# Substitutions in a minibinder against a bacterial ComF family protein

The target is a ComF family protein from bacteria.

Target sequence: MHSGWCDGCYSVLVNAPVVHRSGVLVSHEYAGAMRELIVAMKYASARWVVPMLADVWVERHAHVCDVDAVTWVPTTRARMRNRGYDQSELIARRISRRMGLPCVALLRRIDDRAQTGRSASERREGAQFIARRSRYGRVLVIDDVVTTGATLHHSLDALRASGTRMVTSAAIAATPAPEGRR

Starting minibinder: MTRAEIDARIAELQDQASFLKKVLDRDRKLRAGGITEGRLSDGDFAFLARMHQSALDEIAELRRL

Predicted complex (target, then binder):
């Protein structure tokens, strides 16, 4: 069925319990076996995981998407230099191919070290984006793991500021919500 | 499949099997040492073990071509 995966393994992931994260279409919780597979995805020699995780996401969520194009949350320049690729881009390109939609680089990360204040805590919260204007009014934004949702929120804001009418946010996995904060 | 395609697929599966073996072996050591932190659940272990065995089975099949 899919290169790099057994059909039984694919079916297990497709039929896993639903993960709810407000405002984000998430495939799985970031735990256990899924965590190990996502960690693998961060290594070039283990990029075999990308098509299967993307295909599982498509199987679980594509039917509820009403979008014209797919984009991704870009990684930092440092990670791009160190890894040579952006895993969210690879995921988004596979998802878009399976959905028959264009995949477009719409977001650019503003380097927080160069543009924000001096605080380390502000650097974490300072992930900011500029979106280029495009002809696509309904956009799906892909990230690999959602934690607080702040990165996806800032991406959504940038896309809306550039004229996108509707933004759907997605991730392969979500970390558990902190206890007492939901 | 050409011989080159078969060889490339085997190499890909060998990388997959190697990664999965490392994860499973790490978990076996934690279990043998009685360590609970960082262990996979039985279900997660079984899932990755099935994935590992499937890669090994496909390698064996391709080598017979």
């Amino acid at each position: 069925m899919h290169s790099g995966w057994c059909d039984g393994c694919y079916s297990v992931l497709v039929n896993a319990p639903v993960v709810h994260r407000s405002g984000v279409l998430v495939s799985h919780e970031y735990a256990g076996a899924m965590r190990e597979l996502i960690v693998a995805m961060k290594y070039a020699s283990a990029r075999w995981v990308v098509p299967m995780l993307a295909d599982v996401w498509v199987e679980r969520h594509a039917h509820v998407c009403d979008v014209d194009a797919v984009t991704w949350v870009p990684t930092t320049r440092a990670r791009m230099r160190n890894r040579g690729y952006d895993q969210s881009e690879l995921i988004a390109r596979r998802i878009s191919r399976r959905m028959g939609l264009p995949c477009v680089a719409l977001l650019r990360r503003i380097d927080d070290r160069a543009q924000t204040g001096r605080s380390a805590s502000e650097r974490r919260e300072g992930a900011q984006f500029i979106a280029r204007r495009s002809r696509y009014g309904r956009v799906l934004v892909i990230d690999d793991v959602v934690t607080t949702g702040a990165t996806l929120h800032h991406s959504l804001d940038a896309l809306r500021a550039s004229g996108t009418r509707m933004v759907t946010s997605a991730a392969i996995a979500a970390t558990p919500a902190p206890e007492g904060r939901r | 499949m050409t011989r080159a395609e078969i060889d490339a697929r085997i190499a890909e599966l060998q990388d997959q099997a190697s990664f999965l073996k490392k994860v499973l072996d790490r978990d076996r050591k934690l279990r043998a040492g009685g360590i609970t932190e960082g262990r996979l659940s039985d279900g997660d272990f079984a899932f990755l073990a099935r994935m590992h065995q499937s890669a090994l089975d496909e390698i064996a099949e391709l080598r017979r071509l």

All structures and binding effects described here are computed predictions, and none has been measured.

## E12Q/D44Y/S54E

With the starting minibinder as the template, E12Q/D44Y/S54E is predicted to weaken binding greatly. In the template, binder E12 in helix 1 grazes target W48. In helix 2, D44 rests against target G32 and A33, and S54 against target C6.

The variant has no reliable placement on the target, so its new contacts are unknown. Tyrosine and glutamate are larger than the residues they replace and may crowd these sites, but their effects cannot be separated from each other or from E12Q.

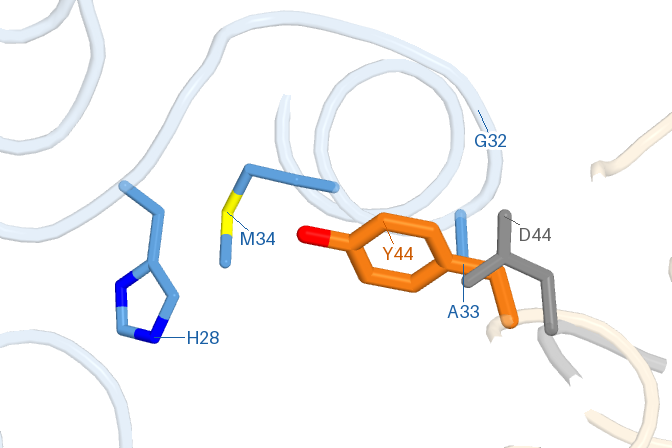
D44Y is shown near target H28, G32, A33 and M34, with the old side chain gray, the new one orange and target residues blue, as in all the close-ups. These views use one predicted model apiece and draw its polar contacts as dashes; the description keeps to bonds found in a majority of the models.

## D15H/D44E/M51Q

Predicted affinity is much lower for D15H/D44E/M51Q. Binder D15 only brushes target S45 and W48 in the template, whereas M51 in helix 2 lies against a largely nonpolar patch of target W5, C9, L37 and W48.

The model cannot settle on a bound arrangement for the variant. Glutamine is close to methionine in size, but burying its amide without hydrogen-bond partners is costly. That is a plausible cause, although the histidine at 15 or the longer acid at 44 could also contribute.

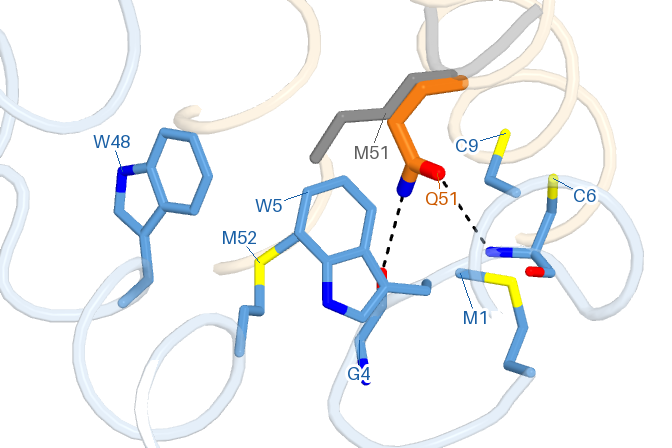
M51Q is shown with target M1, G4, W5, C6, C9, W48 and M52.

## F19R/L40Y/D44Q

F19R/L40Y/D44Q is computed to be strongly unfavorable. In the template, binder F19 in helix 1 covers target A40 and W48, while L40, in the loop between the binder's helices, joins D44 against target G32.

The variant trades a nonpolar ring for a charged side chain and enlarges both residues beside target G32. Either change could explain why no dependable complex emerges, and this variant cannot distinguish them.

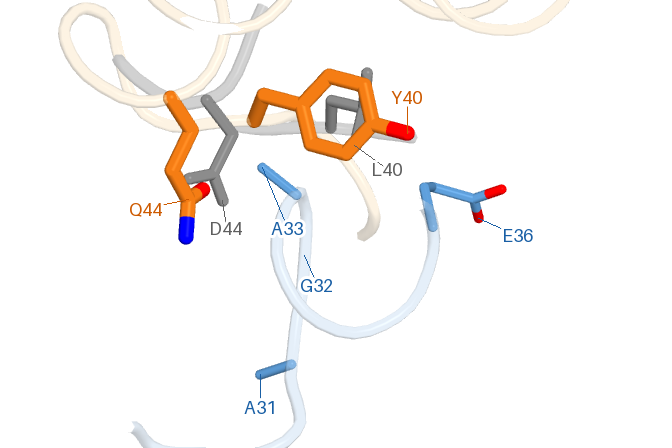
D44Q and L40Y are shown beside target A31, G32, A33 and E36.

## Q16Y

The modelled interaction gets much weaker with Q16Y alone. Binder Q16 in helix 1 lies against target W48, and an aromatic ring might seem a natural partner for tryptophan. Yet the variant cannot be positioned with confidence. A reasonable inference is that this site accommodates a slender, flexible chain more easily than a broad, rigid ring.

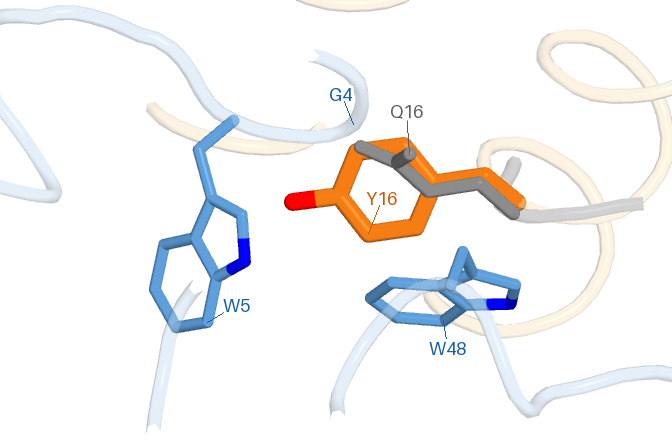
Q16Y, laid onto the template's pose, is shown with target G4, W5 and W48.

## Q16N/L48D/S54N

The Q16N/L48D/S54N variant is predicted to bind far worse. Binder L48 in helix 2 normally sits against target A33 and E36, so an aspartate there would remove nonpolar surface and bring a negative charge near a glutamate. Q16N shortens the side chain that reaches target W48, and S54N enlarges the one beside target C6. All are possible liabilities, and without a trustworthy model of the complex none can be singled out.

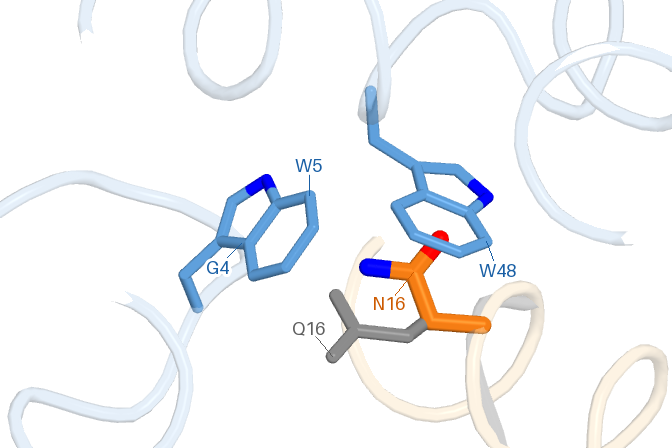
Q16N is shown near target G4, W5 and W48, with the variant superimposed on the template's pose.

## D15G

D15G leaves predicted affinity essentially unchanged. The marginal contact of binder D15 with target S45 and W48 disappears. Nearby, binder L20 comes against target W48 as F19 leaves it.

The aspartate appears to contribute little in this template, and even glycine, which usually destabilizes helices, is tolerated. The substitution offers no advantage and is not carried forward.

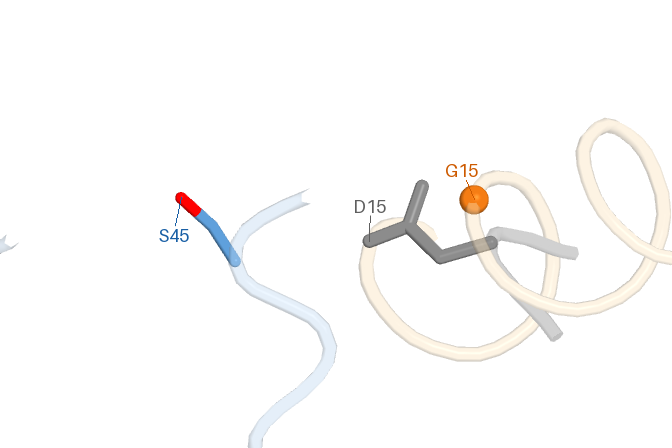
D15G is shown next to target S45.

## D44H/L48F/S54N

Together, D44H/L48F/S54N are predicted to weaken binding sharply. All lie in helix 2, where the original residues meet target G32, A33, E36 and C6, and the variant yields no convincing bound structure.

Each replacement is bulkier than the original. Because glycine and alanine let a neighboring helix approach closely, rings at binder positions 44 and 48 might push helix 2 away, though neither is tested alone.

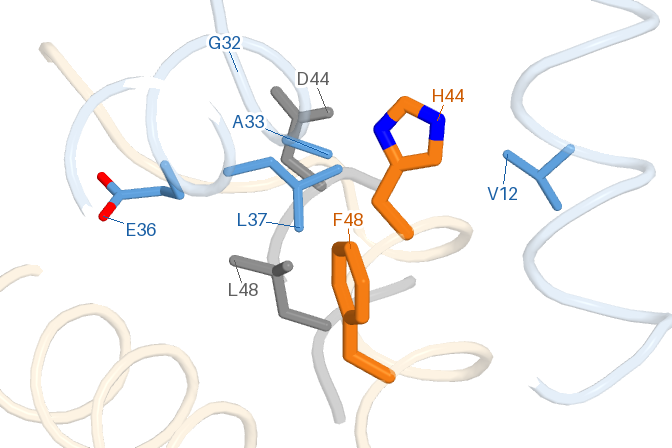
L48F and D44H are shown among target V12, G32, A33, E36 and L37.

## F47M

F47M makes the modelled interaction far weaker. Binder F47 in helix 2 spans a hydrophobic surface formed by target W5, C9, V12, L13 and A33. With methionine there, the binder's position becomes uncertain.

Both side chains are nonpolar, so the likely issue is shape. A flat, rigid ring can fill a broad hollow that a thin, flexible chain leaves partly empty.

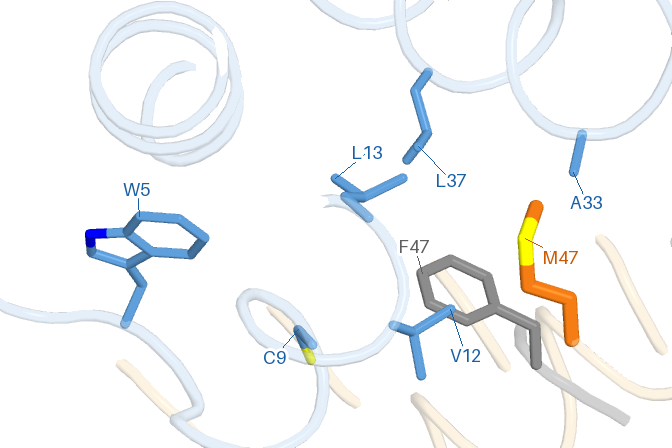
F47M is shown with target W5, C9, V12, L13, A33 and L37.

## M51L

M51L is predicted to strengthen binding. Leucine keeps the methionine's contacts with target W5, C9 and W48, and reaches target M52 in place of L37. In helix 1, binder L20 now meets target W48, while F19 shifts from that tryptophan to target A44.

Leucine preserves the hydrophobic character of the site and has fewer rotatable bonds to immobilize, which may give a snugger, less costly fit. A similar exchange between L20 and F19 occurs in D15G with no benefit, so it is unlikely to be the whole explanation. M51L becomes the template.

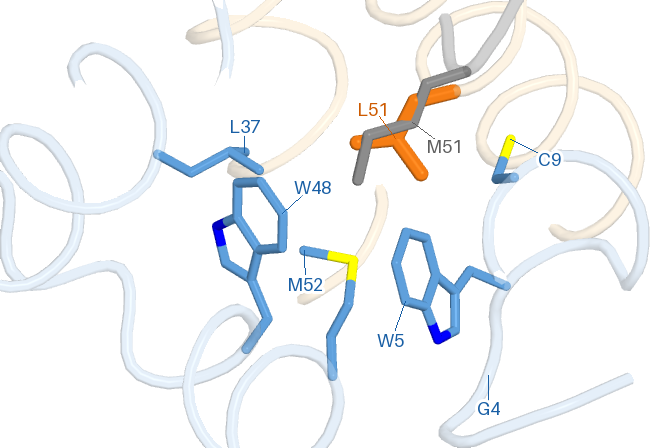
M51L is shown among target G4, W5, C9, L37, W48 and M52.

## D44T

On the new template, D44T lowers predicted affinity. Threonine still lies against target G32 and A33 and adds a hydrogen bond to the A33 backbone. However, binder V23 loses contact with target E36, and binder R26 loses its salt bridge to the same glutamate. Binder L40 moves from target G32 to E36, and F19 returns to target W48.

The new hydrogen bond seems not to repay the disturbance around it. A substitution has to be judged across the whole interface, and the template keeps D44.

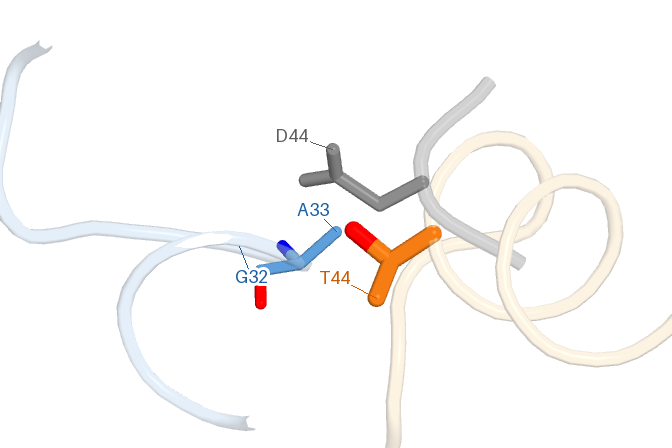
D44T is shown against target G32 and A33.

## F19Q

F19Q is computed to be highly unfavorable. In the template, the ring of binder F19 lies over target A40 and A44, and without it no well-defined complex is obtained. Alanine side chains offer nonpolar surface and no hydrogen-bonding groups, so a polar amide is probably a poor substitute. The same reasoning would apply to arginine in the earlier F19R combination.

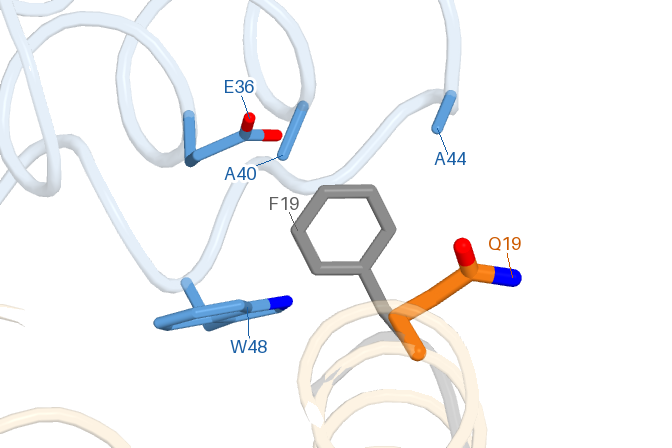
F19Q, overlaid on the template's pose, is shown with target E36, A40, A44 and W48.

## R50W

The R50W variant is predicted to bind worse. Binder R50 in helix 2 runs along target C6 and C9. Tryptophan keeps those contacts and extends to target G8 and V12, but binder F47 loses touch with target A33.

The large indole may gain its extra surface by unseating F47, a position already sensitive to shape. R50 stays in the template.

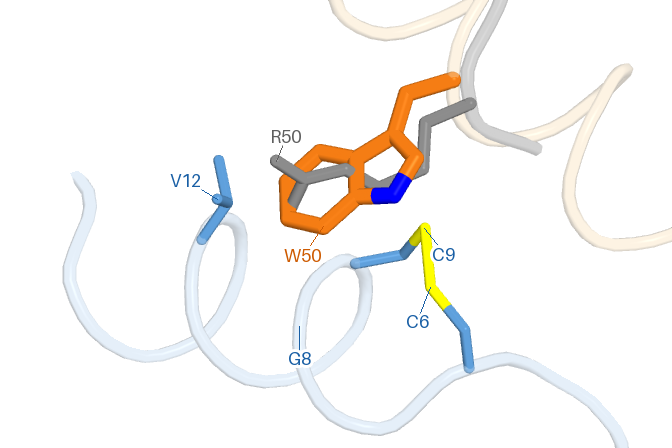
R50W is shown alongside target C6, G8, C9 and V12.

## Q16M/H52R/D57E

Predicted affinity is higher with Q16M/H52R/D57E. Binder M16 lies against target W48 as the glutamine did, and binder D15 now forms a hydrogen bond to that tryptophan. Positions 52 and 57 in binder helix 2 make no lasting target contact before or after.

Methionine is slender like glutamine but nonpolar, so it may suit the indole without the bulk of tyrosine. Arginine and glutamate generally favor helices more than histidine and aspartate, and could help indirectly. The gain belongs to the set, since no variant isolates a member, and all three substitutions join M51L in the template.

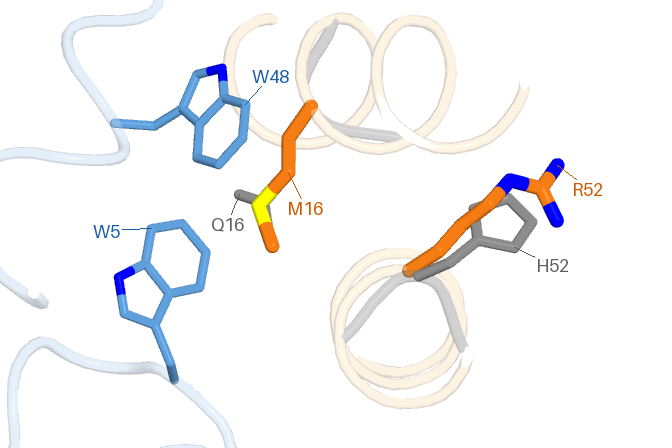
Q16M and H52R are shown with target W5 and W48.

## F19Y

F19Y has little net effect on predicted binding. Tyrosine covers target A40 and A44 just as phenylalanine does. Compared with F19Q, this suggests that the ring is what matters, and that an added hydroxyl is tolerated without being useful. The template retains F19.

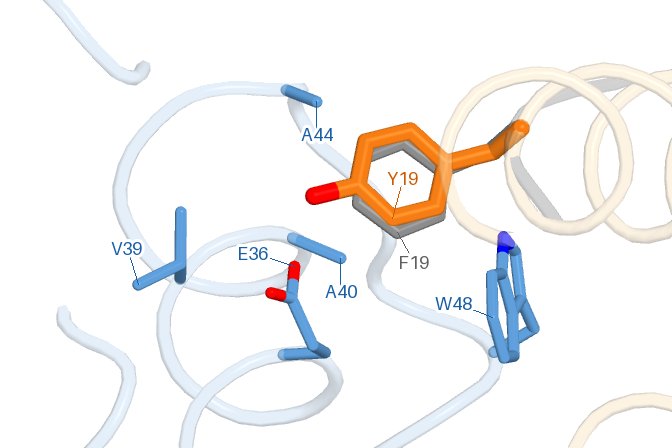
F19Y is shown near target E36, V39, A40, A44 and W48.

## R9V

With R9V, the modelled interaction gets weaker. Binder R9 in helix 1 makes a hydrogen bond to the backbone of target G4, which the short, nonpolar valine cannot replace. Binder E12 leaves target W48 for a salt bridge with target R47, binder D15 loses its hydrogen bond to W48, and binder F19 picks up target V39.

The arginine may hold this end of helix 1 in register, and the new contacts apparently fail to compensate for its loss. R9 is kept.

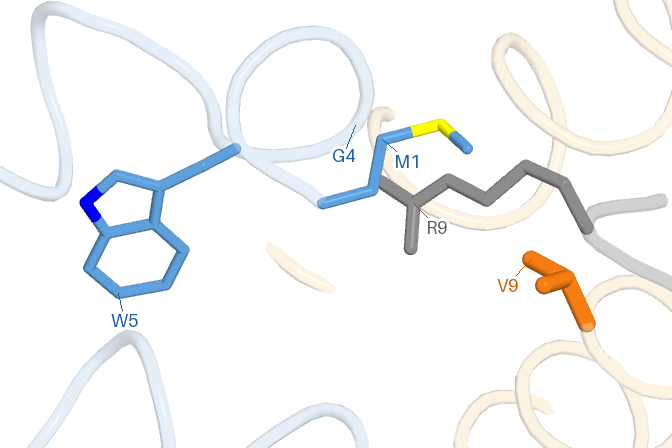
R9V is shown near target M1, G4 and W5.

## R39M

R39M is computed to be about neutral. Position 39 lies in the binder's loop, and neither arginine nor methionine makes a persistent contact with the target. Removing a charge outside the interface seems to matter little here, and the template is unchanged.

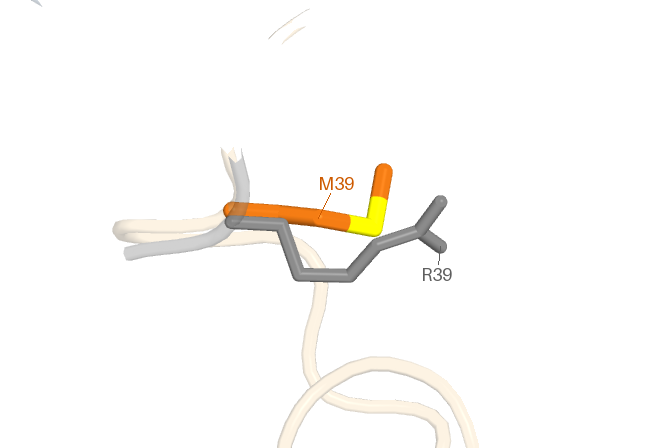
R39M is shown with no target residue close enough to be drawn.

## The resulting design

The best design carries Q16M/M51L/H52R/D57E. It is predicted to bind better than the starting minibinder, and its interface is modelled with confidence.

Final sequence: MTRAEIDARIAELQDMASFLKKVLDRDRKLRAGGITEGRLSDGDFAFLARLRQSALEEIAELRRL

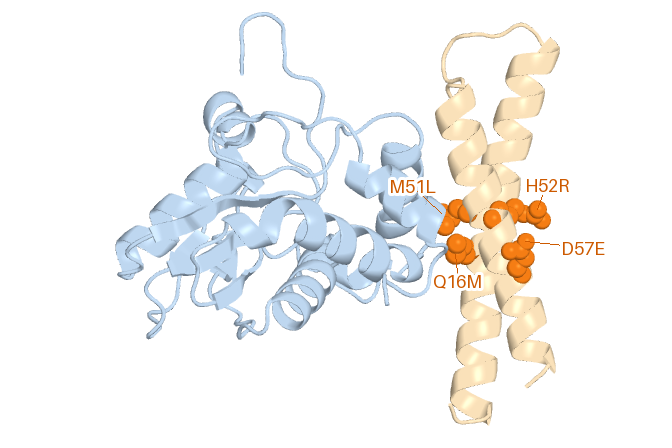
The whole final complex is shown with the target pale blue, the binder pale orange and the side chains that differ from the start as orange spheres.

## What the predictions favor against this target

The predictions favor closely fitted nonpolar side chains on both binder helices. In helix 2, phenylalanine at 47 covers target C9, V12, L13 and A33, and leucine at 51 fits against target W5, C9 and M52. In helix 1, position 19 calls for an aromatic ring, phenylalanine or tyrosine, over target A40 and A44. Position 16 suits a slender chain against target W48, with methionine supported only in combination with H52R/D57E.

Around this core, the models favor keeping binder R9 for its hydrogen bond to the target G4 backbone, D44 against target G32 and A33, and R50 along target C6 and C9. Binder L40, L48 and S54 are also worth retaining, although they are only ever changed in combinations. Binder position 39 tolerates methionine, and position 15 tolerates glycine in the starting design, before D15 gains its hydrogen bond.

The changes to avoid are loss of the ring at binder 19 or 47, bulky rings at 16 or 50 and, less certainly, polar groups at 48 or 51. An added contact does not ensure higher predicted affinity, especially when it displaces neighbors that already fit.